The nanobody covered a patch of its target, a YbaB/EbfC family nucleoid-associated protein from Micromonosporaceae, made up of β-strands, adjoining loops and helical surface alongside them. All structures and outcomes here are a structure prediction model's expectations, and real binding may differ.

Target: MTGPKFDFEDIVKTALSYRDQMAAARSELERALITGRSEDGTVTVLCNGMGRVSAVKVDPRVFDERDRDKLQQAILEAIRAAGTNAGNLVGQRMGEVEVSLS

Starting nanobody: QVQLQESGGGLVQAGSSLRLACAATGSILSVYDVGWYRQAPGKQRGMVAIIYGVGSTSYADSVKGRFTISRDNAKNTVYLQMNSLKPEDTATYYCHAERWGLLENVLESDDYWGQGTQVTVSS

This is the structural model for those sequences.
Amino acid sequence: MTGPKFDFEDIVKTALSYRDQMAAARSELERALITGRSEDGTVTVLCNGMGRVSAVKVDPRVFDERDRDKLQQAILEAIRAAGTNAGNLVGQRMGEVEVSLS
Amino acid sequence: QVQLQESGGGLVQAGSSLRLACAATGSILSVYDVGWYRQAPGKQRGMVAIIYGVGSTSYADSVKGRFTISRDNAKNTVYLQMNSLKPEDTATYYCHAERWGLLENVLESDDYWGQGTQVTVSS
Repeated sequence: MTGPKFDFEDIVKTALSYRDQMAAARSELERALITGRSEDGTVTVLCNGMGRVSAVKVDPRVFDERDRDKLQQAILEAIRAAGTNAGNLVGQRMGEVEVSLS
Repeated sequence: QVQLQESGGGLVQAGSSLRLACAATGSILSVYDVGWYRQAPGKQRGMVAIIYGVGSTSYADSVKGRFTISRDNAKNTVYLQMNSLKPEDTATYYCHAERWGLLENVLESDDYWGQGTQVTVSS
């Protein structure tokens, strides 16, 4: 899109299109439901694409085991997994915006 | 309703490979978190591998580097490629699909299990 001749209306139009596509991507990320699970499968965390956590699910067998350290590790693993998955989604959606503007 | 059908299990020698398949009807698996779980006699069911709806994957430490989960959207099928099988991998393998949503401002999950397929690895 760069050349020896500028058209101000084209530049503004491109900028407004970028703003609108970024806003749509952000809205999609805010509504996304993204999970992460611990390795043992006992804890699941839900977050959106912005990383805001909205739920935690714990397998009832955790309470039968009565192992605090194991539960704390599972919670950490689930949070990390959800964060990784949210980051991957952000990367995907931002990459799609960049491709569509080129 | 989603129905899951597993296939690909069997009896193999240690060091061999198998590919499990989980085919779905009634919905599109790509909108679900789809995982493989296994249960050996006398043990609780544990996660083996999961492919999330967003495309990310995660694996149990015991199978990292040997197992690969993948999705074929055209066939509405999730696969578990199991390489370098060990006797410790002997178990019934179950496919699980889970999708989260809001119902009246309450987060709920909707999930389905397959019937299981047996994998037996002899030494």

Residues are numbered sequentially along each chain, not by an antibody scheme. Every edit was made in the nanobody, and each variant was compared with the parent sequence, the best design up to that point.

## Variant 1: Tyr52 to Val

Changing Tyr52 to Val in CDR2 ranked worse, so tyrosine stayed. It had packed against target Thr35, Gly36 and Asn85 and hydrogen-bonded to the backbone of Arg37. Valine is much shorter and has no hydroxyl, but the model could not place this variant confidently, leaving its contacts unknown.

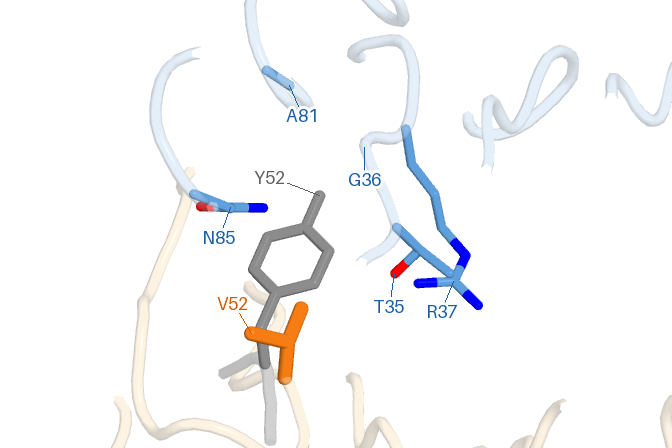
Tyr52 to Val near target Thr35, Gly36, Arg37, Ala81 and Asn85, with the old side chain gray, the new one orange and target residues blue. In every panel, a dashed line is a polar contact in that particular model; the description keeps to bonds found in a majority of the models.

## Variant 2: Leu107 to Tyr

Leu107 to Tyr, in CDR3, was favored by the calculation and entered the parent sequence. Leucine had rested on target Ser54 and Ala55. Tyrosine kept Ser54 and exchanged Ala55 for Leu33 and Leu46, plausibly covering more nonpolar surface in this pose.

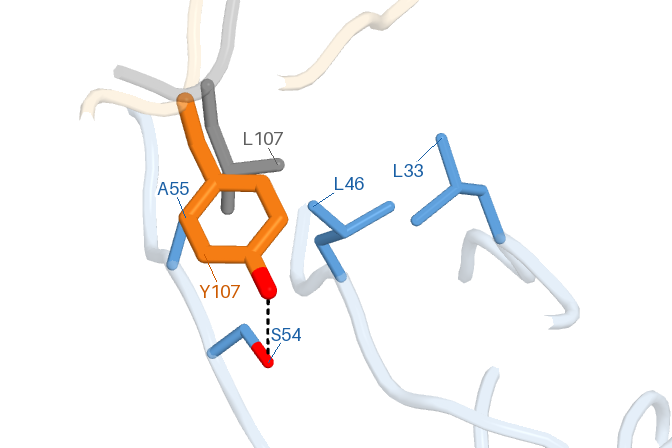
Leu107 to Tyr beside target Leu33, Leu46, Ser54 and Ala55.

## Variant 3: Ser58 to Asn

Ser58 to Asn left the ranking about level and was not kept. Neither small polar side chain made a lasting contact with the target from this CDR2 position.

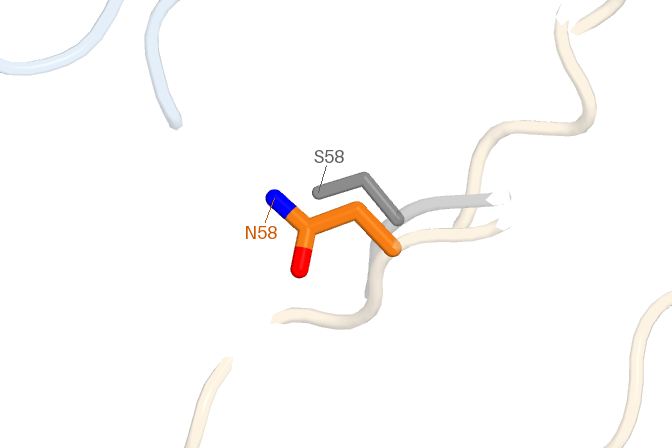
Ser58 to Asn, with no target residue near enough to draw.

## Variant 4: Ile50 to Val

Shortening Ile50 to Val in CDR2 made no real difference, and isoleucine remained. It had packed against target Arg37, which valine only grazed, so that packing apparently contributed little.

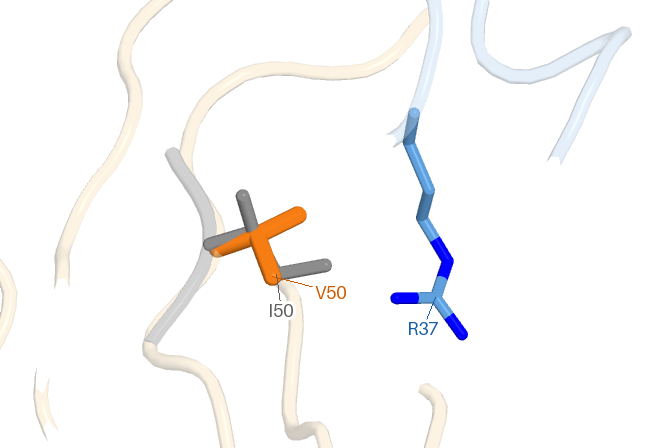
Ile50 to Val beside target Arg37.

## Variant 5: Tyr32 to Asn

Tyr32 to Asn, in CDR1, ranked far better and was carried forward. The tyrosine had found no stable contact, whereas asparagine hydrogen-bonded to the backbone of target Leu33 and packed on Thr35. A short amide is well suited to pairing with exposed backbone, which may explain the gain.

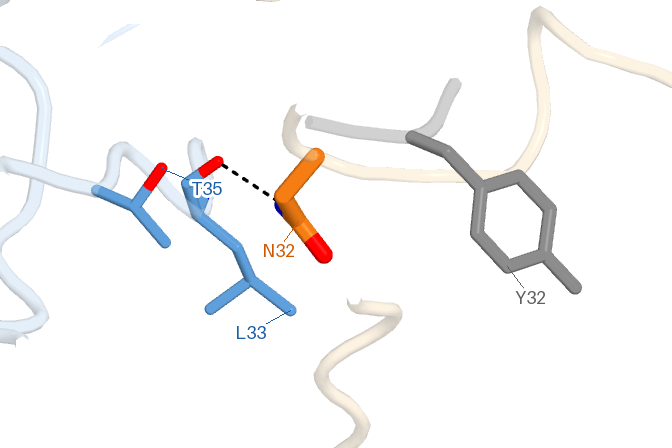
Tyr32 to Asn near target Leu33 and Thr35, with the old binder overlaid on the new pose.

## Variant 6: Tyr52 to Gln

The calculation strongly disfavored Tyr52 to Gln, and it was dropped. Glutamine hydrogen-bonded to the backbone of target Thr35 but reproduced neither the ring's packing nor the bond to the Arg37 backbone. Binder Asn32 also lost its contacts, and binder Val54 left target Asn85. The tyrosine therefore seemed to steady the surrounding interface.

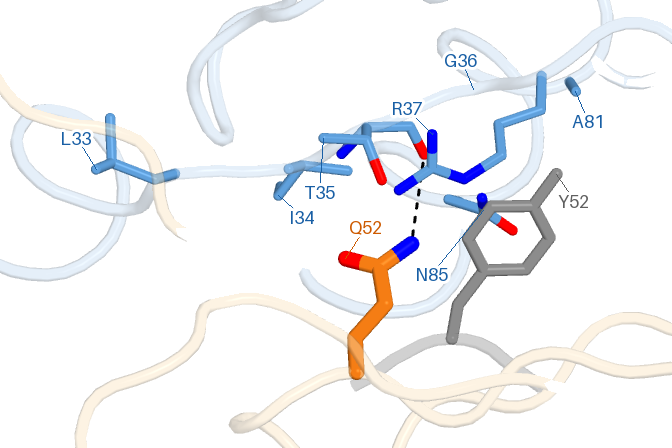
Tyr52 to Gln among target Leu33, Ile34, Thr35, Gly36, Arg37, Ala81 and Asn85.

## Variant 7: Asp111 to Val

With Asp111 to Val in CDR3, the ranking hardly moved, and aspartate stayed. Its salt bridge to target Lys57 gave way to a glancing contact. Binder Glu98 also paired with that lysine, perhaps making the aspartate dispensable.

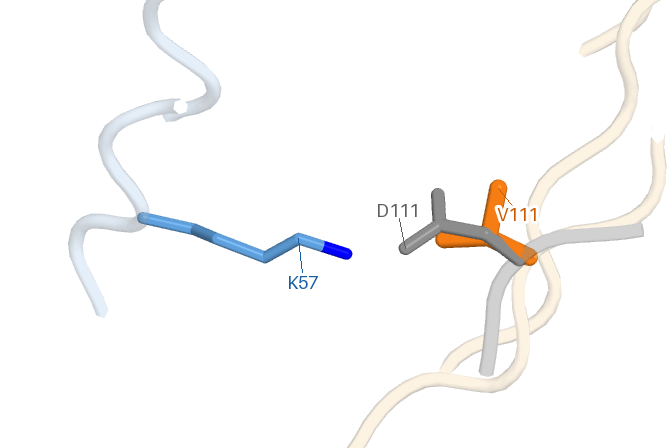
Asp111 to Val beside target Lys57.

## Variant 8: Tyr107 to Phe

Tyr107 to Phe ranked far worse and was discarded. Local contacts did not explain this, since phenylalanine still packed on target Leu33, Leu46 and Ser54 and added Ala55.

Elsewhere, binder Asn32 lost its contacts and binder Asp33 lost its salt bridge to target Arg37. New contacts included hydrogen bonds from framework Gln44 and Met47 to target Lys70 and Glu39, respectively. This suggested a shifted pose that weakened CDR1's hold.

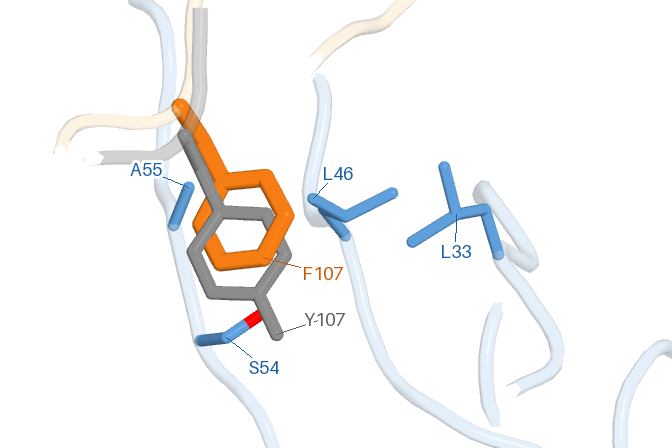
Tyr107 to Phe beside target Leu33, Leu46, Ser54 and Ala55.

## Variant 9: Asn32 to Gly

Asn32 to Gly was disfavored, so asparagine was retained. With no side chain, the position lost its hydrogen bond to the target Leu33 backbone and its packing on Thr35. Binder Asp33 also lost its bridge to target Arg37, and binder Val54 came off target Asn85 and Leu89. Simply removing the original tyrosine's bulk was evidently not enough to match asparagine.

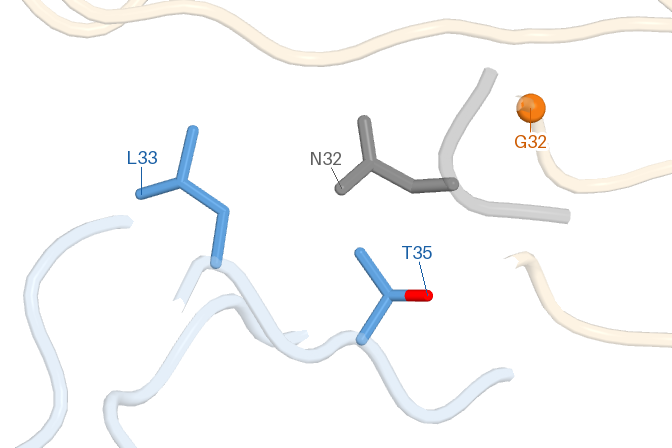
Asn32 to Gly near target Leu33 and Thr35.

## Variant 10: Ser58 to Asn, Tyr59 to Glu, Gly101 to Lys

Together, Ser58 to Asn and Tyr59 to Glu in CDR2 and Gly101 to Lys in CDR3 ranked better, and all three joined the parent sequence. Asn58 now brushed target Glu39, while position 59 only skimmed Glu39 and position 101 only skimmed target Leu33, both before and after.

Binder Met47 gained packing on target Arg37, and binder Asp61 gained a backbone hydrogen bond to Glu39. The benefit may thus have been indirect, and no single edit could be credited.

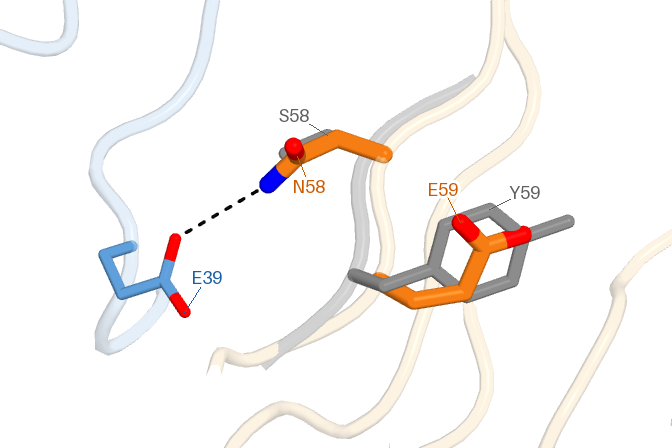
Tyr59 to Glu and Ser58 to Asn near target Glu39.

## Variant 11: Val54 to Ala

Trimming Val54 to Ala in CDR2 ranked worse and was not adopted. The backbone hydrogen bond to target Gln92 survived, but packing on Asn85 and Leu89 disappeared. A methyl group was probably too small to reach that helical surface.

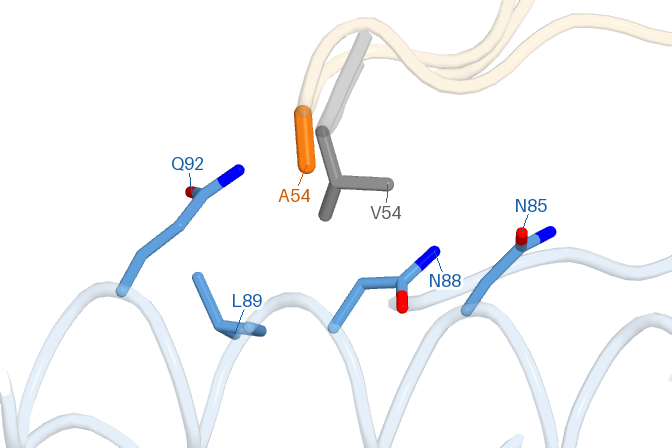
Val54 to Ala facing target Asn85, Asn88, Leu89 and Gln92.

## Variant 12: Glu98 to Tyr

Glu98 to Tyr, in CDR3, was heavily disfavored, and glutamate stayed. It had formed salt bridges with target Arg37 and Lys57, whereas tyrosine merely packed on Arg37 and Thr44. Binder Tyr37 gained a hydrogen bond to target Arg37, but binder Asn32 and Met47 lost some packing, and binder Arg45 came close to the like-charged target Arg61. Losing the negative charge between basic target residues was the likeliest cause.

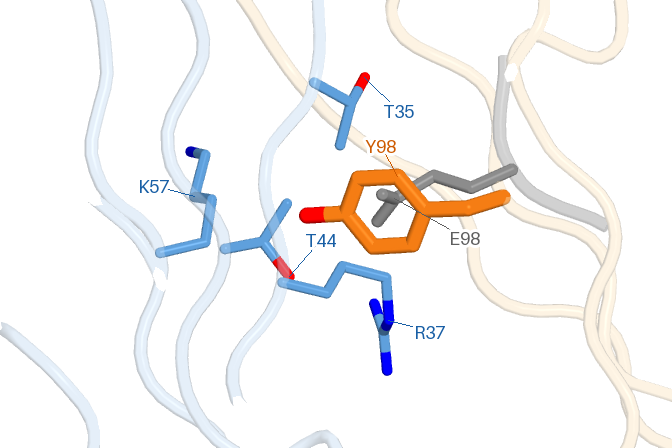
Glu98 to Tyr among target Thr35, Arg37, Thr44 and Lys57.

## Variant 13: Tyr107 to Phe

Tyr107 to Phe, now made in the parent sequence carrying Asn58, Glu59 and Lys101, ranked about the same and was not kept. Both rings packed on target Leu33, Leu46 and Ser54. The hydroxyl was therefore not essential here, and the drop in variant 8 may have reflected that background or its predicted pose.

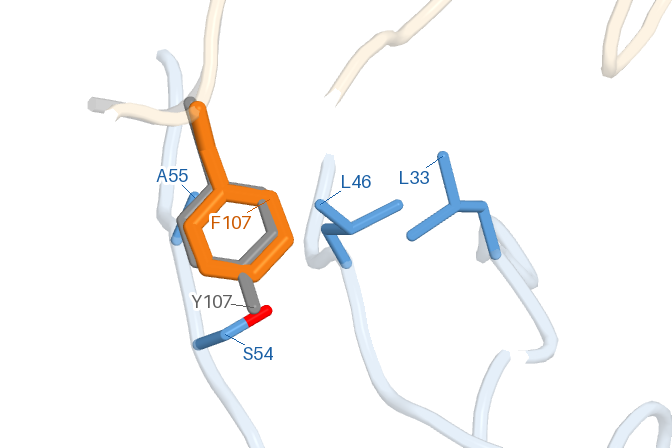
Tyr107 to Phe beside target Leu33, Leu46, Ser54 and Ala55.

## Variant 14: Asp33 to Glu

The calculation was indifferent to Asp33 to Glu in CDR1, and aspartate remained. Both acids hydrogen-bonded to target Thr35 and formed a salt bridge with Arg37, so the site appeared to accommodate the extra methylene.

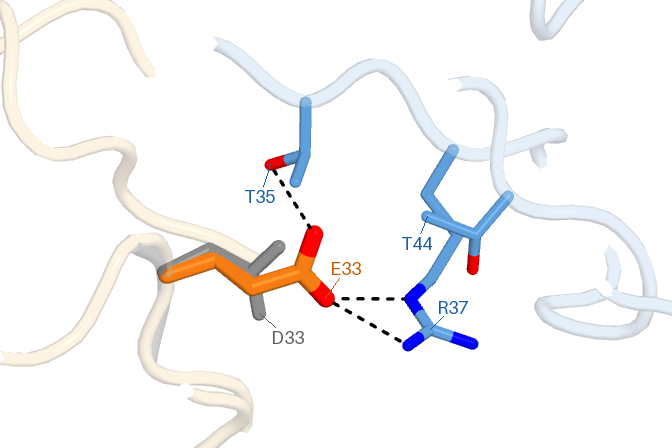
Asp33 to Glu near target Thr35, Arg37 and Thr44.

## Variant 15: Tyr107 to Pro

Tyr107 to Pro produced no clear change in rank, leaving tyrosine in place. Proline kept target Leu46 and Ser54, gained Ala55 and gave up Leu33. Binder Leu102 moved onto Leu33 instead, possibly compensating for the missing aromatic ring.

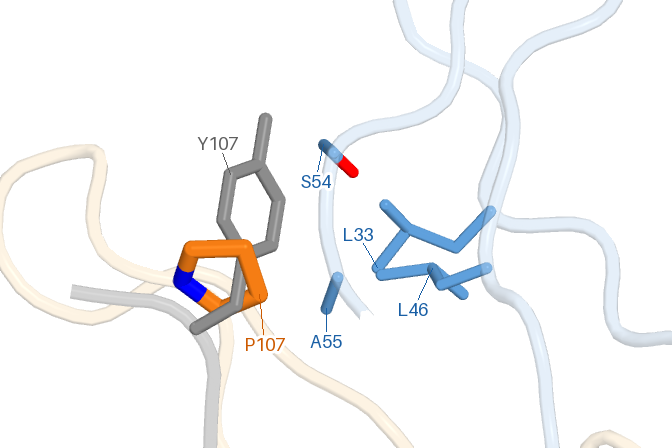
Tyr107 to Pro beside target Leu33, Leu46, Ser54 and Ala55.

## Variant 16: Asn32 to Tyr, Glu59 to Tyr, Tyr107 to Leu

Combining Asn32 to Tyr, Glu59 to Tyr and Tyr107 to Leu, all returns to starting residues, ranked far worse and was rejected. Neither new tyrosine held a contact, so the bond to the target Leu33 backbone was gone. Leu107 packed on target Leu46 and Ser54 but missed Leu33, and binder Met47 and Val54 lost packing too. The drop agreed with the earlier single edits at positions 32 and 107, though it could not be divided among the three.

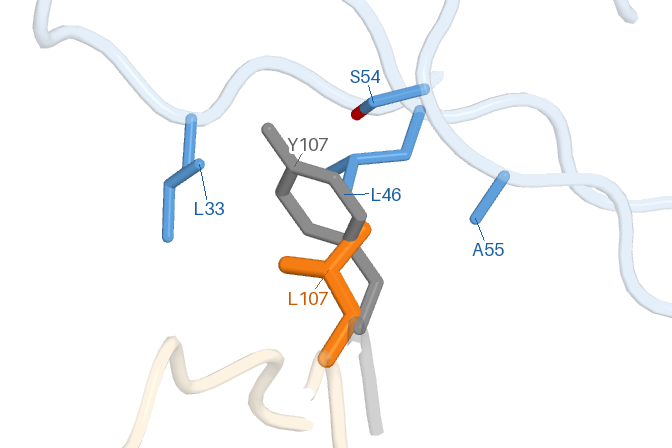
Tyr107 to Leu beside target Leu33, Leu46, Ser54 and Ala55.

## What the predictions favored

The best design was variant 10, carrying Tyr32 to Asn, Ser58 to Asn, Tyr59 to Glu, Gly101 to Lys and Leu107 to Tyr. It ranked far better than the starting nanobody, with a confidently predicted interface.

Final nanobody: QVQLQESGGGLVQAGSSLRLACAATGSILSVNDVGWYRQAPGKQRGMVAIIYGVGSTNEADSVKGRFTISRDNAKNTVYLQMNSLKPEDTATYYCHAERWKLLENVYESDDYWGQGTQVTVSS

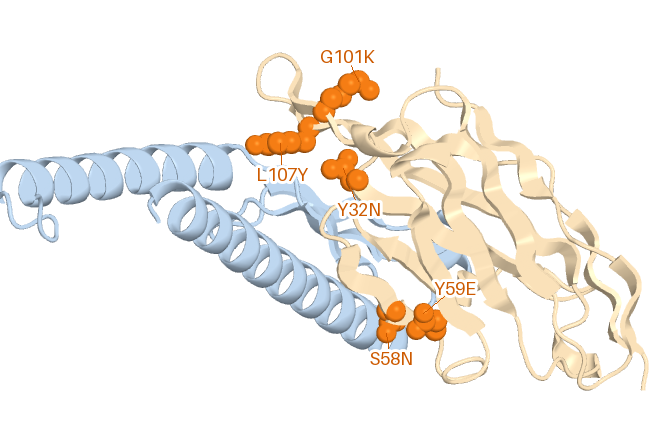
The whole final complex, with the target pale blue, the binder pale orange and side chains that differ from the start as orange spheres.

The predictions favored a binder anchored around target Leu33 to Arg37, with Asn32 supplying a short amide to the backbone and Tyr52 supplying a ring and a hydroxyl. Target Arg37 and Lys57 were best met by an acid at binder position 98, while either acid served at 33. Binder Val54 provided nonpolar bulk against the helix. Binder Trp100 and Met47 also packed on the target but were never varied.

At binder position 107, packing on the patch around target Leu33 and Leu46 appeared useful. Tyrosine was the most dependable choice, although phenylalanine and proline matched it in the final background. Binder positions 50 and 111 tolerated valine.

The changes to avoid, according to the calculation, were valine or glutamine at 52, glycine or tyrosine at 32, alanine at 54, and replacing the charge at 98 with an aromatic ring.